# Shaping an antibody against a DUF1858 surface

The surface covered by this antibody Fv was a mostly helical patch on a DUF1858 domain-containing protein from an unclassified Bacillota bacterium. It mixed methionine, valine and tyrosine side chains with polar and positively charged ones. Every structure and binding effect described here was computed rather than measured.

Target sequence: MNTISPEDTIYTICNAYPQVIDLLHDFGFTQIKQPMMIQTVGRYMTLKKGCEMRGFDYEELVRLLTSQGLSMEETI

Starting antibody: VH: EVKLQESGAELVKPGASVKLSCKASGYTFNNNFMDWVKQRPGQGLEWIGNIYPGFDFANYNEKFKNKATLTVDTSSSTAYMQLSSLTSDDSAVYYCARQALQTEDPEIEIMEFWGQGTSVTVSS VL: DIVMTQSQKFMSTSVGDRVSITCKASQNIDNYLSWYQQKPGKSPKPLIYWASNRHTGVPDRFTGSRSGTDFTLTISNVQSEDLADYFCEQGFGSTHTFGAGTKLELK

Predicted starting complex, target first:
């Protein structure tokens, strides 16, 4: 099982698991495929913060990622 | 030509707040991080945080998260930093700086253009 | 917290010398290391990004290098206009940290 930490940035996640790029895009993060967006904004953005800012359901995103083999670690 | 014009020097009393501005021109304001940096007299540089104006997305050094608030006005291409509950430790020069354009090279991560600095003096 | 240590606060030199300014990261930061030059009363200016790449317009006598978590800015054939403060800065992850700076002076 591939594991993601809640503290991981989008940059870290997408570099470790490139298949997540399409998942996040299709979930609603449509700007993720803009040139250099992952390498710039993505260095500061977490999935939870991104959902908070965009009004997306974070728990739904976590369920989607889990269904694709990427489990979320529990926070401390 | 890229220009970052910072607001003028401030002399303020302890406990007050001050709002500094950084007006940008010569580039697409919305698509580039603006960083804020503190330098006390004769001292080094401290990163306060940055903001991506297109998303109004701010990130803070933990040391400054209860001191500084970063905002933007995209219609005037101006970044702002409010400093609250001022003490003598807040007396410093404050710079705004734009990060380098990340066109097709993710390795370019540097604060490329800097404002001239705003001096803040906190005195009783 | 990533700490950037510039152990040399001051360095004395002469025009024509070669000097090396060091910066050590408290953890692996890959090549996310930049160098800045600051002259008295002026804003910092970019010198080196990605540990070893010169920013546009920077003379080739400035060279950046990395060995693990140890980073070095080397100035060959020092000129009088190179007398300044030099800061390293890490941009790894979601935060930025500067070293305390190294002042390069005439002896």
């Amino acid at each position: 099982m591939n594991t993601i930490s809640p503290e991981d940035t989008i940059y870290t996640i997408c570099n470790a698991y490139p298949q997540v790029i399409d998942l996040l895009h299709d979930f609603g993060f449509t700007q993720i495929k803009q040139p250099m967006m992952i390498q710039t904004v993505g260095r500061y953005m977490t999935l939870k913060k991104g959902c908070e800012m965009r009004g997306f359901d974070y728990e739904e995103l976590v369920r989607l990622l889990t269904s694709q083999g990427l489990s979320m670690e529990e926070t401390i | 030509e890229v220009k970052l014009q910072e607001s003028g020097a401030e002399l303020v009393k302890p406990g007050a707040s001050v709002k500094l501005s950084c007006k940008a021109s010569g580039y697409t304001f919305n698509n580039n991080f603006m960083d804020w940096v503190k330098q006390r007299p004769g001292q080094g540089l401290e990163w306060i945080g940055n903001i991506y104006p297109g998303f109004d997305f701010a990130n803070y050094n933990e040391k400054f998260k209860n001191k500084a608030t970063l905002t933007v006005d995209t219609s005037s291409s101006t970044a702002y930093m409010q400093l609250s509950s001022l003490t003598s430790d807040d007396s410093a020069v404050y710079y705004c700086a734009r990060q380098a354009l990340q066109t097709e090279d993710p390795e370019i991560e540097i604060m490329e253009f800097w404002g001239q600095g705003t001096s803040v003096t906190v005195s009783s | 917290d990533i700490v950037m240590t510039q152990s040399q606060k001051f360095m004395s030199t002469s025009v024509g010398d070669r000097v090396s300014i060091t910066c050590k990261a408290s953890q692996n930061i890959d090549n996310y290391l930049s160098w800045y030059q600051q002259k008295p009363g002026k804003s910092p200016k970019p010198l080196i990004y990605w540990a070893s790449n010169r920013h546009t317009g920077v003379p080739d006598r400035f060279t950046g290098s990395r060995s693990g978590t140890d980073f070095t800015l080397t100035i060959s054939n020092v000129q009088s206009e190179d007398l300044a403060d030099y800061f390293c800065e890490q941009g790894f992850g979601s935060t930025h940290t500067f070293g305390a700076g190294t002042k390069l002076e005439l002896k």

Numbering is sequential along each chain and follows no antibody scheme. At the start, heavy-chain F33, N50, F57, N59 and Q99 and light-chain S94 and H96 surrounded target Y44. Heavy-chain aromatic rings covered target V41, and light-chain Y32 reached target Y11 and R43. Each round began from the best design so far, called the parent.

## Round 1

Heavy-chain F33Y+F57I came with light-chain Y32F+S94H. Both phenylalanines had touched target V41 and Y44, with F57 also reaching target M45, K49 and M53. The tyrosine had hydrogen-bonded to target Y11 and R43, and the serine had rested against target Y44.

What these substitutions did to predicted binding was weaken it, so the parent stayed. No reliable pose emerged, and no single substitution could be blamed.

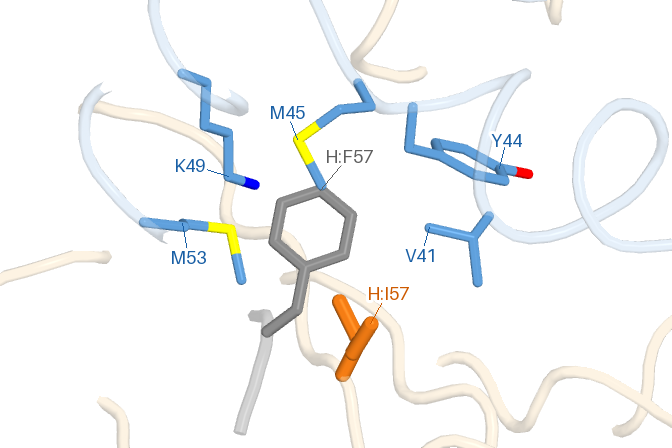
Heavy-chain F57I is shown with the old side chain in gray, the new one in orange, and target V41, Y44, M45, K49 and M53 in blue. Here and below, any dashes link polar atoms that lie close in one sampled model; the discussion ignores those that don't recur across predictions.

## Round 2

Heavy-chain N59I+Q99W replaced an asparagine that lay against target Y44 and a glutamine that hydrogen-bonded to it.

For this pair, the computed binding verdict was strongly unfavorable. The variant could not be placed with confidence and was dropped. Larger, less polar side chains may have fitted poorly around the target tyrosine.

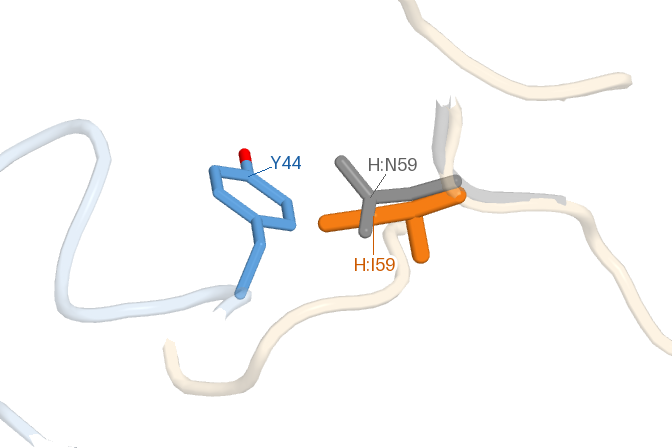
Heavy-chain N59I is shown beside target Y44, with the variant laid onto the parent's pose.

## Round 3

Heavy-chain F55L+Q102P changed a CDR-H2 ring that touched target Q31, M37 and V41, and a CDR-H3 glutamine that touched target T40.

In this variant, predicted recognition of the target was better, and it became the parent. The leucine kept only target V41, while the proline met target M36, Q39 and T40. Heavy-chain E107 gained a hydrogen bond to target Y11, and heavy-chain E109 settled against target R43. Proline restricts backbone motion and may have steadied CDR-H3, although neither substitution was tried alone.

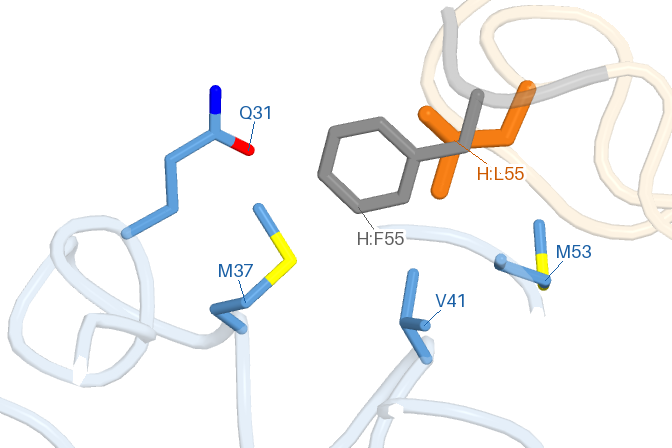
Heavy-chain F55L is shown with target Q31, M37, V41 and M53.

## Round 4

Heavy-chain E109I replaced a CDR-H3 glutamate that leaned on target R43 and formed a salt bridge with it.

This substitution outperformed the parent in the prediction and was carried forward. The isoleucine still lay against target R43, and heavy-chain E107 took over the salt bridge. Arginine has a hydrocarbon stem as well as a charged tip, so the new arrangement plausibly served both.

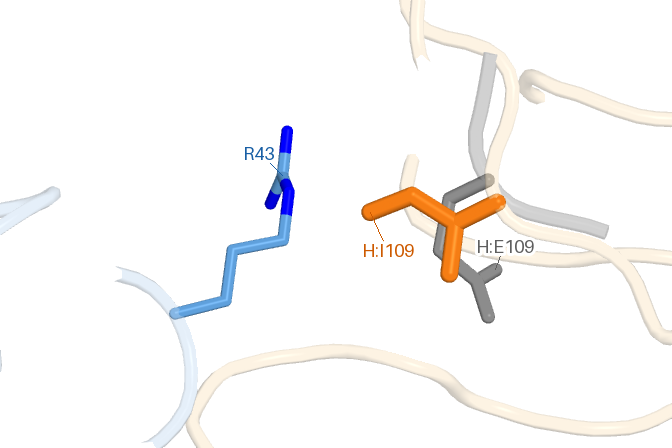
Heavy-chain E109I is shown beside target R43.

## Round 5

Heavy-chain F33L+N50H+Y52F+E104Y involved all three heavy-chain CDRs. The phenylalanine had covered target T40, V41 and Y44, and the tyrosine had touched target V41. The asparagine and glutamate had hydrogen-bonded to target Y44 and Q39, respectively.

Versus the parent, this variant was predicted to bind far worse, and it was set aside. Without a dependable pose, its contacts could not explain why.

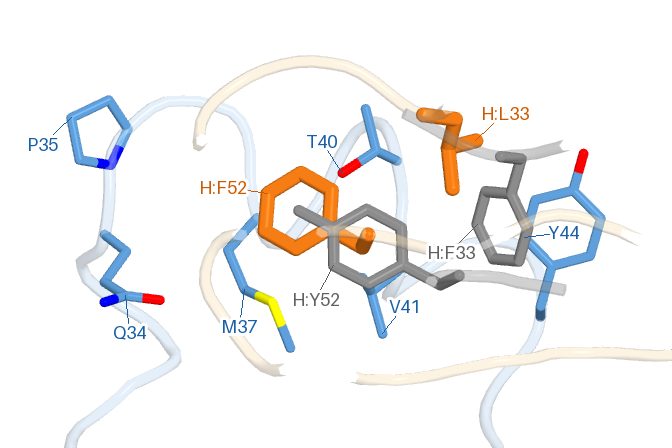
Heavy-chain Y52F+F33L is shown near target M37, T40, V41 and Y44.

## Round 6

Light-chain D30G removed a CDR-L1 side chain that had no persistent contact with the target.

By the model's reckoning, the variant was about as good a binder as the parent, which was retained. The glycine made no lasting contact either. Heavy-chain E107 came to rest against target Y11 and lost its salt bridge to target R43, suggesting that this bridge was dispensable or its loss was offset.

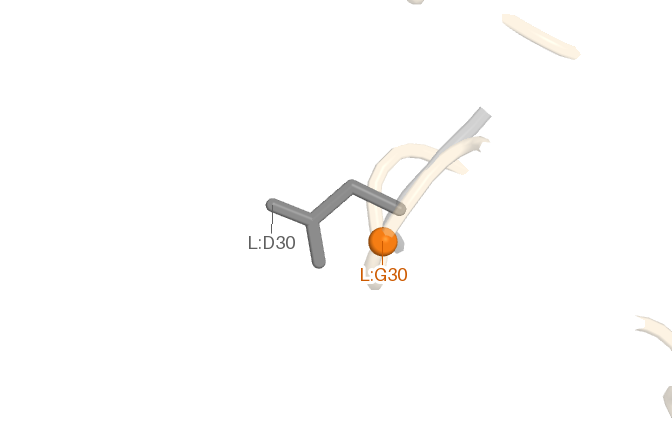
Light-chain D30G is shown with no target residue near enough to draw.

## Round 7

Heavy-chain F57L+T103E altered the ring spanning target V41, Y44, M45, K49 and M53, along with a threonine that grazed target M36.

The effect on modelled binding was to weaken it greatly, and the parent stayed. The leucine no longer reached target V41 or Y44, while the glutamate still only grazed target M36. Heavy-chain N59 gained a hydrogen bond to target K49, and heavy-chain E104 lost its bond to target Q39. Leucine's shorter reach was a likely cause, though the added charge could have contributed.

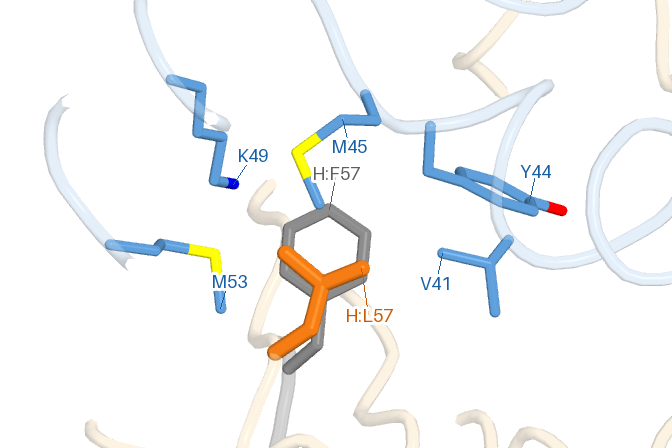
Heavy-chain F57L is shown with target V41, Y44, M45, K49 and M53.

## Round 8

Heavy-chain Y52F+F57Q+E104R came with light-chain S94G. Both old rings had touched target V41, with F57 extending across to target M53. The glutamate had hydrogen-bonded to target Q39, and the serine had met target Y44.

Looking at this set, the predicted binding verdict was heavily unfavorable, and it was discarded. The antibody shifted: heavy-chain F52, Q57 and R104 met target T40, V41 and Q39, respectively, while light-chain G94 only skimmed the surface. Heavy-chain F33 and L55 both lost target V41, suggesting that the hydrophobic cluster there had loosened.

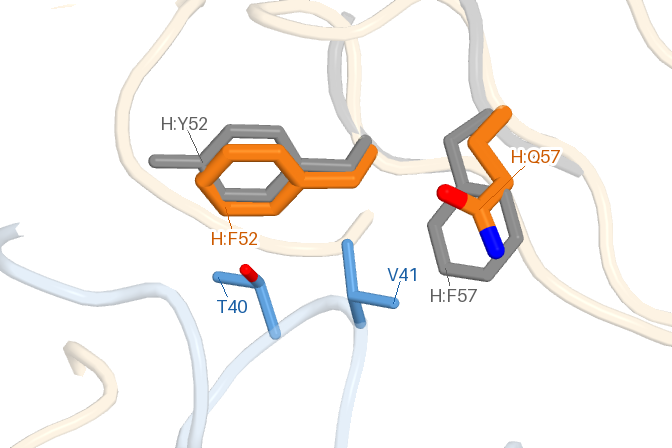
Heavy-chain F57Q+Y52F is shown with target T40 and V41, with the parent laid onto the new pose.

## Round 9

Heavy-chain F33T+Y52M removed rings that shared target V41, the first also touching target T40 and Y44.

In this variant, computed recognition was far poorer, so the parent remained. No trustworthy pose was found. A small threonine and a flexible methionine probably could not reproduce the broad, rigid faces of the rings.

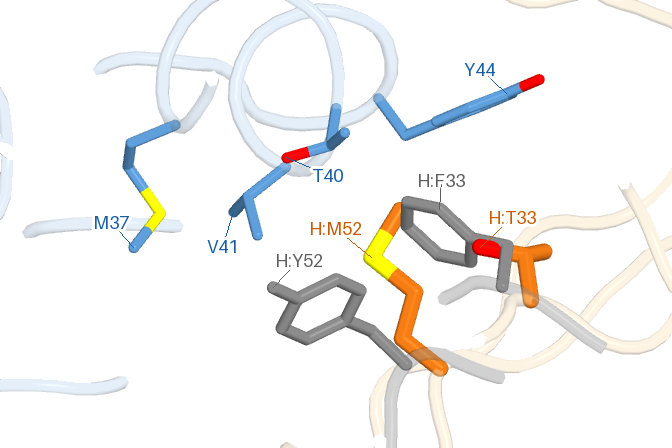
Heavy-chain Y52M+F33T is shown with target M37, T40, V41 and Y44.

## Round 10

Heavy-chain F33W+F57L+N59S+I109L changed three neighbors of target Y44 and the isoleucine lying on target R43.

The set was predicted to underperform the parent by a wide margin and was not kept. The tryptophan hydrogen-bonded to the backbone of target T40 but lost target V41, and heavy-chain L57 held only target K49 and M53. Heavy-chain S59 and L109 kept their partners, while heavy-chain E104 lost its bond to target Q39. The new hydrogen bond apparently could not make up for these losses.

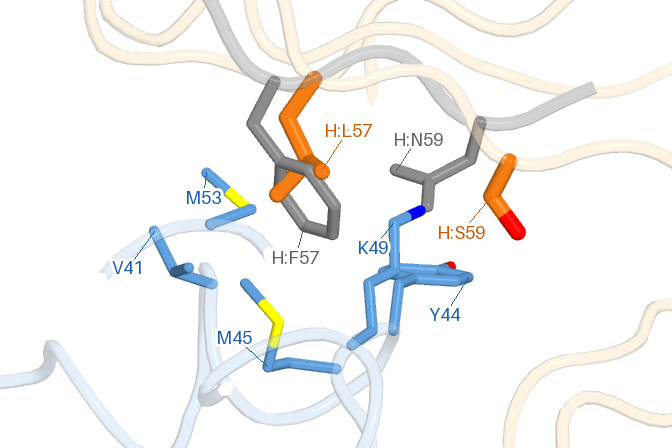
Heavy-chain F57L+N59S is shown with target V41, Y44, M45, K49 and M53.

## Round 11

Heavy-chain Y52F+F57Y+P102N+E104H removed a hydroxyl from one ring on target V41 and added one to another. It also replaced the proline on target M36, Q39 and T40, and the glutamate bonded to target Q39.

Against the parent, the variant was expected to bind much worse and was dropped. Its placement was uncertain, so the ring changes could not be weighed against those in CDR-H3.

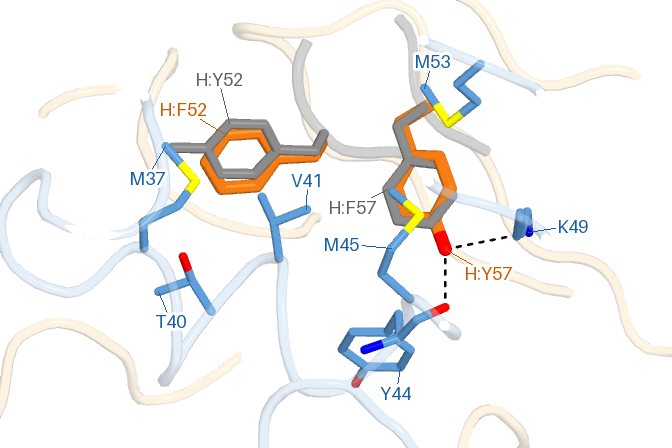
Heavy-chain F57Y+Y52F is shown near target M37, T40, V41, Y44, M45, K49 and M53.

## Round 12

Heavy-chain F33R+P102S replaced the ring over target T40, V41 and Y44 and the proline beside target M36, Q39 and T40.

As modelled, this was a far weaker binder than the parent, which stayed. No convincing pose resulted. Burying a charge against valine would be costly, and serine may also have loosened the loop.

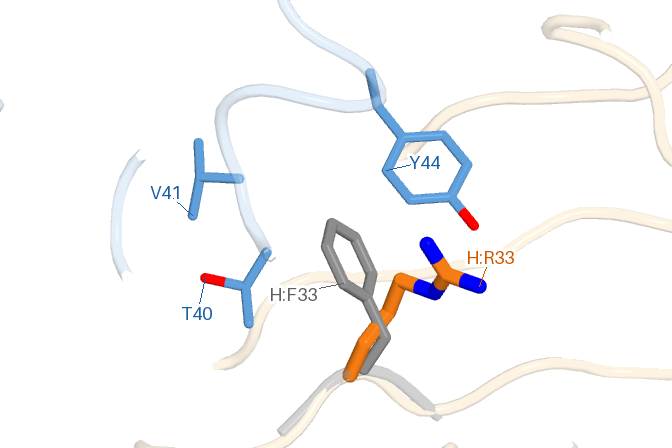
Heavy-chain F33R is shown with target T40, V41 and Y44, with the variant laid onto the parent's pose.

## Round 13

Heavy-chain E107D+I109Y came with light-chain Y32W+G91F. The glutamate and the old tyrosine had both hydrogen-bonded to target Y11. The glutamate had also formed a salt bridge with target R43, on which the isoleucine lay. The glycine had no stable contact.

What this set did to predicted binding was strengthen it, and it became the parent. Heavy-chain Y109 and light-chain W32 lay against target R43, the tryptophan also covered target Y11, and light-chain F91 brushed the arginine. Heavy-chain D107 had no lasting partner.

Elsewhere, light-chain S94 hydrogen-bonded to the backbone of target R43, light-chain H96 closed onto target Y44, and heavy-chain T103 met target M36. Heavy-chain P102 lost target T40, and heavy-chain E104 lost its bond to target Q39. Aromatic faces attract arginine's positive charge, which may have outweighed the lost polar contacts, but the credit belonged to the whole set.

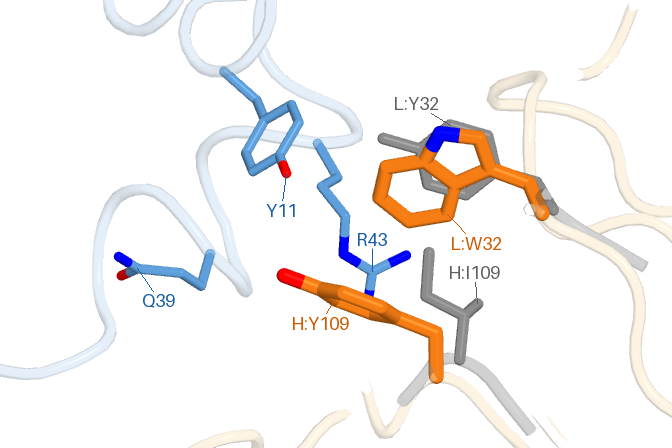
Light-chain Y32W and heavy-chain I109Y are shown with target Y11, Q39 and R43.

## Round 14

Heavy-chain F33L+N59D+T103Y came with light-chain S94M. The threonine had touched target M36, the others had bordered target Y44, and the serine had also bonded to the backbone of target R43.

Here the computed binding verdict was sharply unfavorable, leaving the parent in place. The pose moved, the methionine landed on target M36 and T40, and the other new side chains made only glancing contact. Heavy-chain N50 lost its bond to target Y44, and light-chain W32 left target R43. The altered pocket probably no longer fitted the target tyrosine.

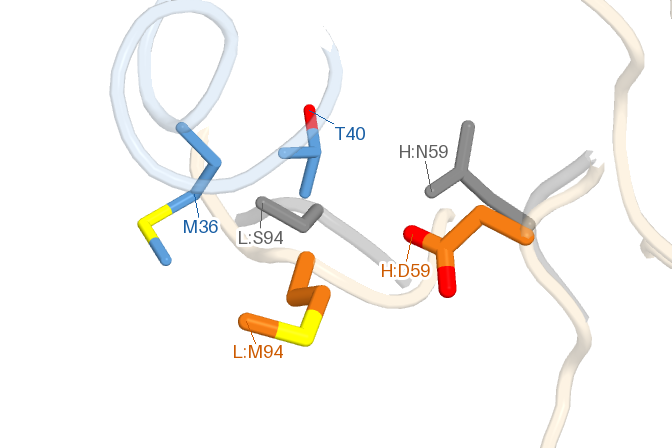
Light-chain S94M and heavy-chain N59D are shown with target M36 and T40, with the parent laid onto the new pose.

## Round 15

Heavy-chain F33R+N50D+Y52L+Y109D replaced rings that together covered target T40, V41, R43 and Y44, plus the asparagine bonded to target Y44.

In this variant, modelled recognition was much poorer, and it was discarded. No pose could be trusted, but trading aromatic surface for buried charges was a plausible cause.

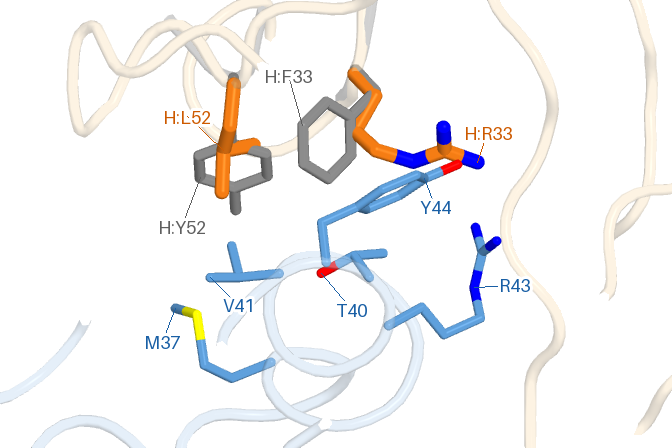
Heavy-chain F33R+Y52L is shown with target M37, T40, V41, R43 and Y44, with the variant laid onto the parent's pose.

## Round 16

Heavy-chain Y52R changed only the CDR-H2 tyrosine resting on target V41.

Its predicted standing was far below that of the parent, which was kept. The arginine hydrogen-bonded to target T40 but did not cover target V41. Heavy-chain L55 also lost that valine, and heavy-chain N50 no longer pressed against target Y44. The tyrosine thus seemed to support its neighbors' packing as well as supplying its own.

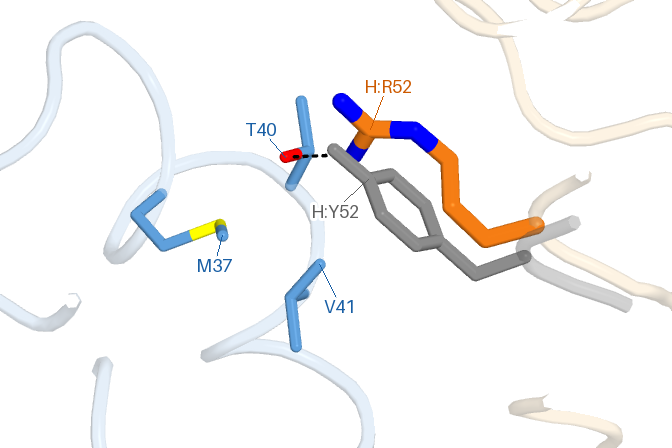
Heavy-chain Y52R is shown with target M37, T40 and V41.

## Round 17

Light-chain F91L replaced the CDR-L3 ring that lightly brushed target R43.

Versus the parent, it was predicted to bind worse and was not adopted. The leucine's backbone hydrogen-bonded to target R43, heavy-chain P102 regained target T40, and heavy-chain T103 lost target M36. These contacts did not readily explain the decline, though the ring may have braced neighboring antibody residues.

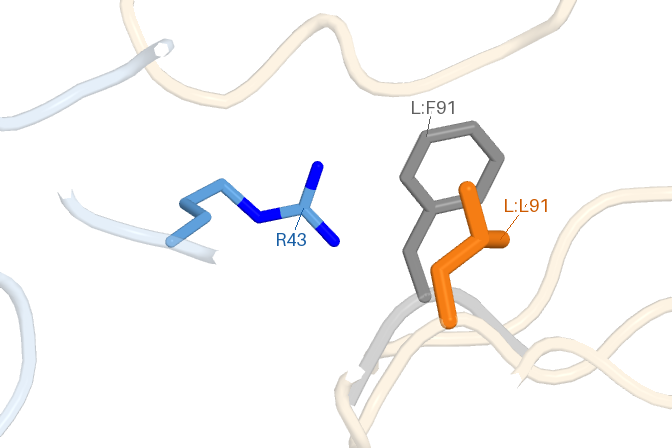
Light-chain F91L is shown beside target R43.

## Round 18

Heavy-chain L101I moved the branch point of a CDR-H3 side chain that just reached target T40.

By the model's reckoning, the variant bound about as well as the parent, which stayed. The isoleucine rested on target M36 instead, suggesting that either shape could be accommodated.

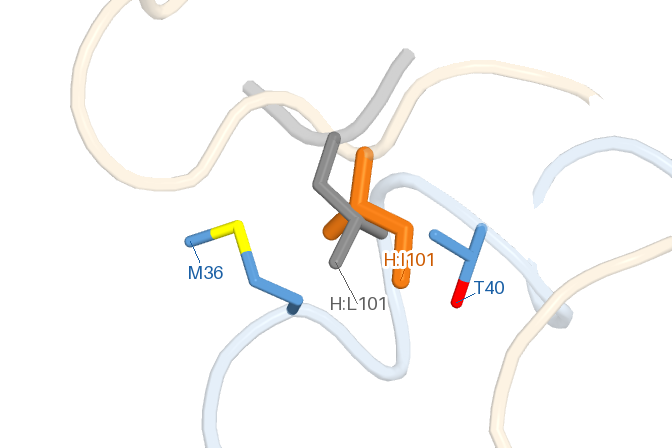
Heavy-chain L101I is shown with target M36 and T40.

## The resulting design

The best design came from round 13. Relative to the start, it carried heavy-chain F55L+Q102P+E107D+E109Y and light-chain Y32W+G91F. It was predicted to bind far better than the starting antibody, with a confidently modelled interface.

Final antibody: VH: EVKLQESGAELVKPGASVKLSCKASGYTFNNNFMDWVKQRPGQGLEWIGNIYPGLDFANYNEKFKNKATLTVDTSSSTAYMQLSSLTSDDSAVYYCARQALPTEDPDIYIMEFWGQGTSVTVSS VL: DIVMTQSQKFMSTSVGDRVSITCKASQNIDNWLSWYQQKPGKSPKPLIYWASNRHTGVPDRFTGSRSGTDFTLTISNVQSEDLADYFCEQFFGSTHTFGAGTKLELK

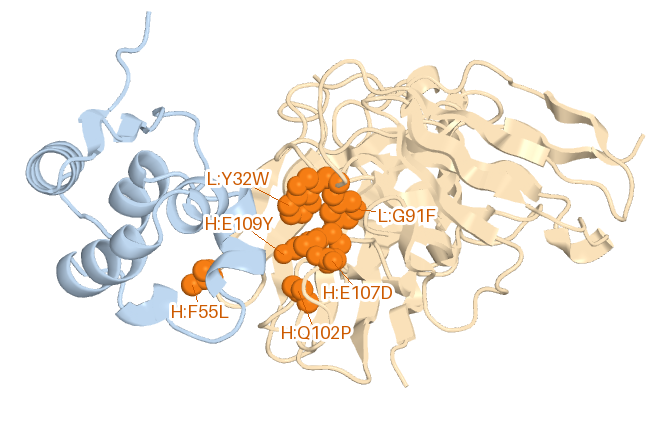
The final complex is shown with the target in pale blue, the antibody in pale orange, and side chains that differ from the start as orange spheres.

## What this target wants from a binder

The predictions favored aromatic cover over target V41 and Y44, supplied by heavy-chain F33, Y52 and F57. They also favored keeping polar partners around target Y44: heavy-chain N50 and Q99 and light-chain H96 for hydrogen bonds, with compact heavy-chain N59 and light-chain S94 alongside. Every variant that altered this core fared worse, although only heavy-chain Y52R was tested alone and light-chain H96 was never changed.

The predicted gains came around that core. Near target R43 and Y11, the favored combination was aromatic: heavy-chain Y109 with light-chain W32 and F91, introduced together with heavy-chain D107. Heavy-chain L55 on target V41 and heavy-chain P102 on target M36 were favored as a pair. Light-chain position 30 and heavy-chain position 101 each tolerated the one substitution tried.

The predictions argued against shrinking the core rings, placing charges among them, or crowding target Y44. They also argued against giving up close packing for an extra hydrogen bond, since several variants gained such a bond and were still predicted to bind worse.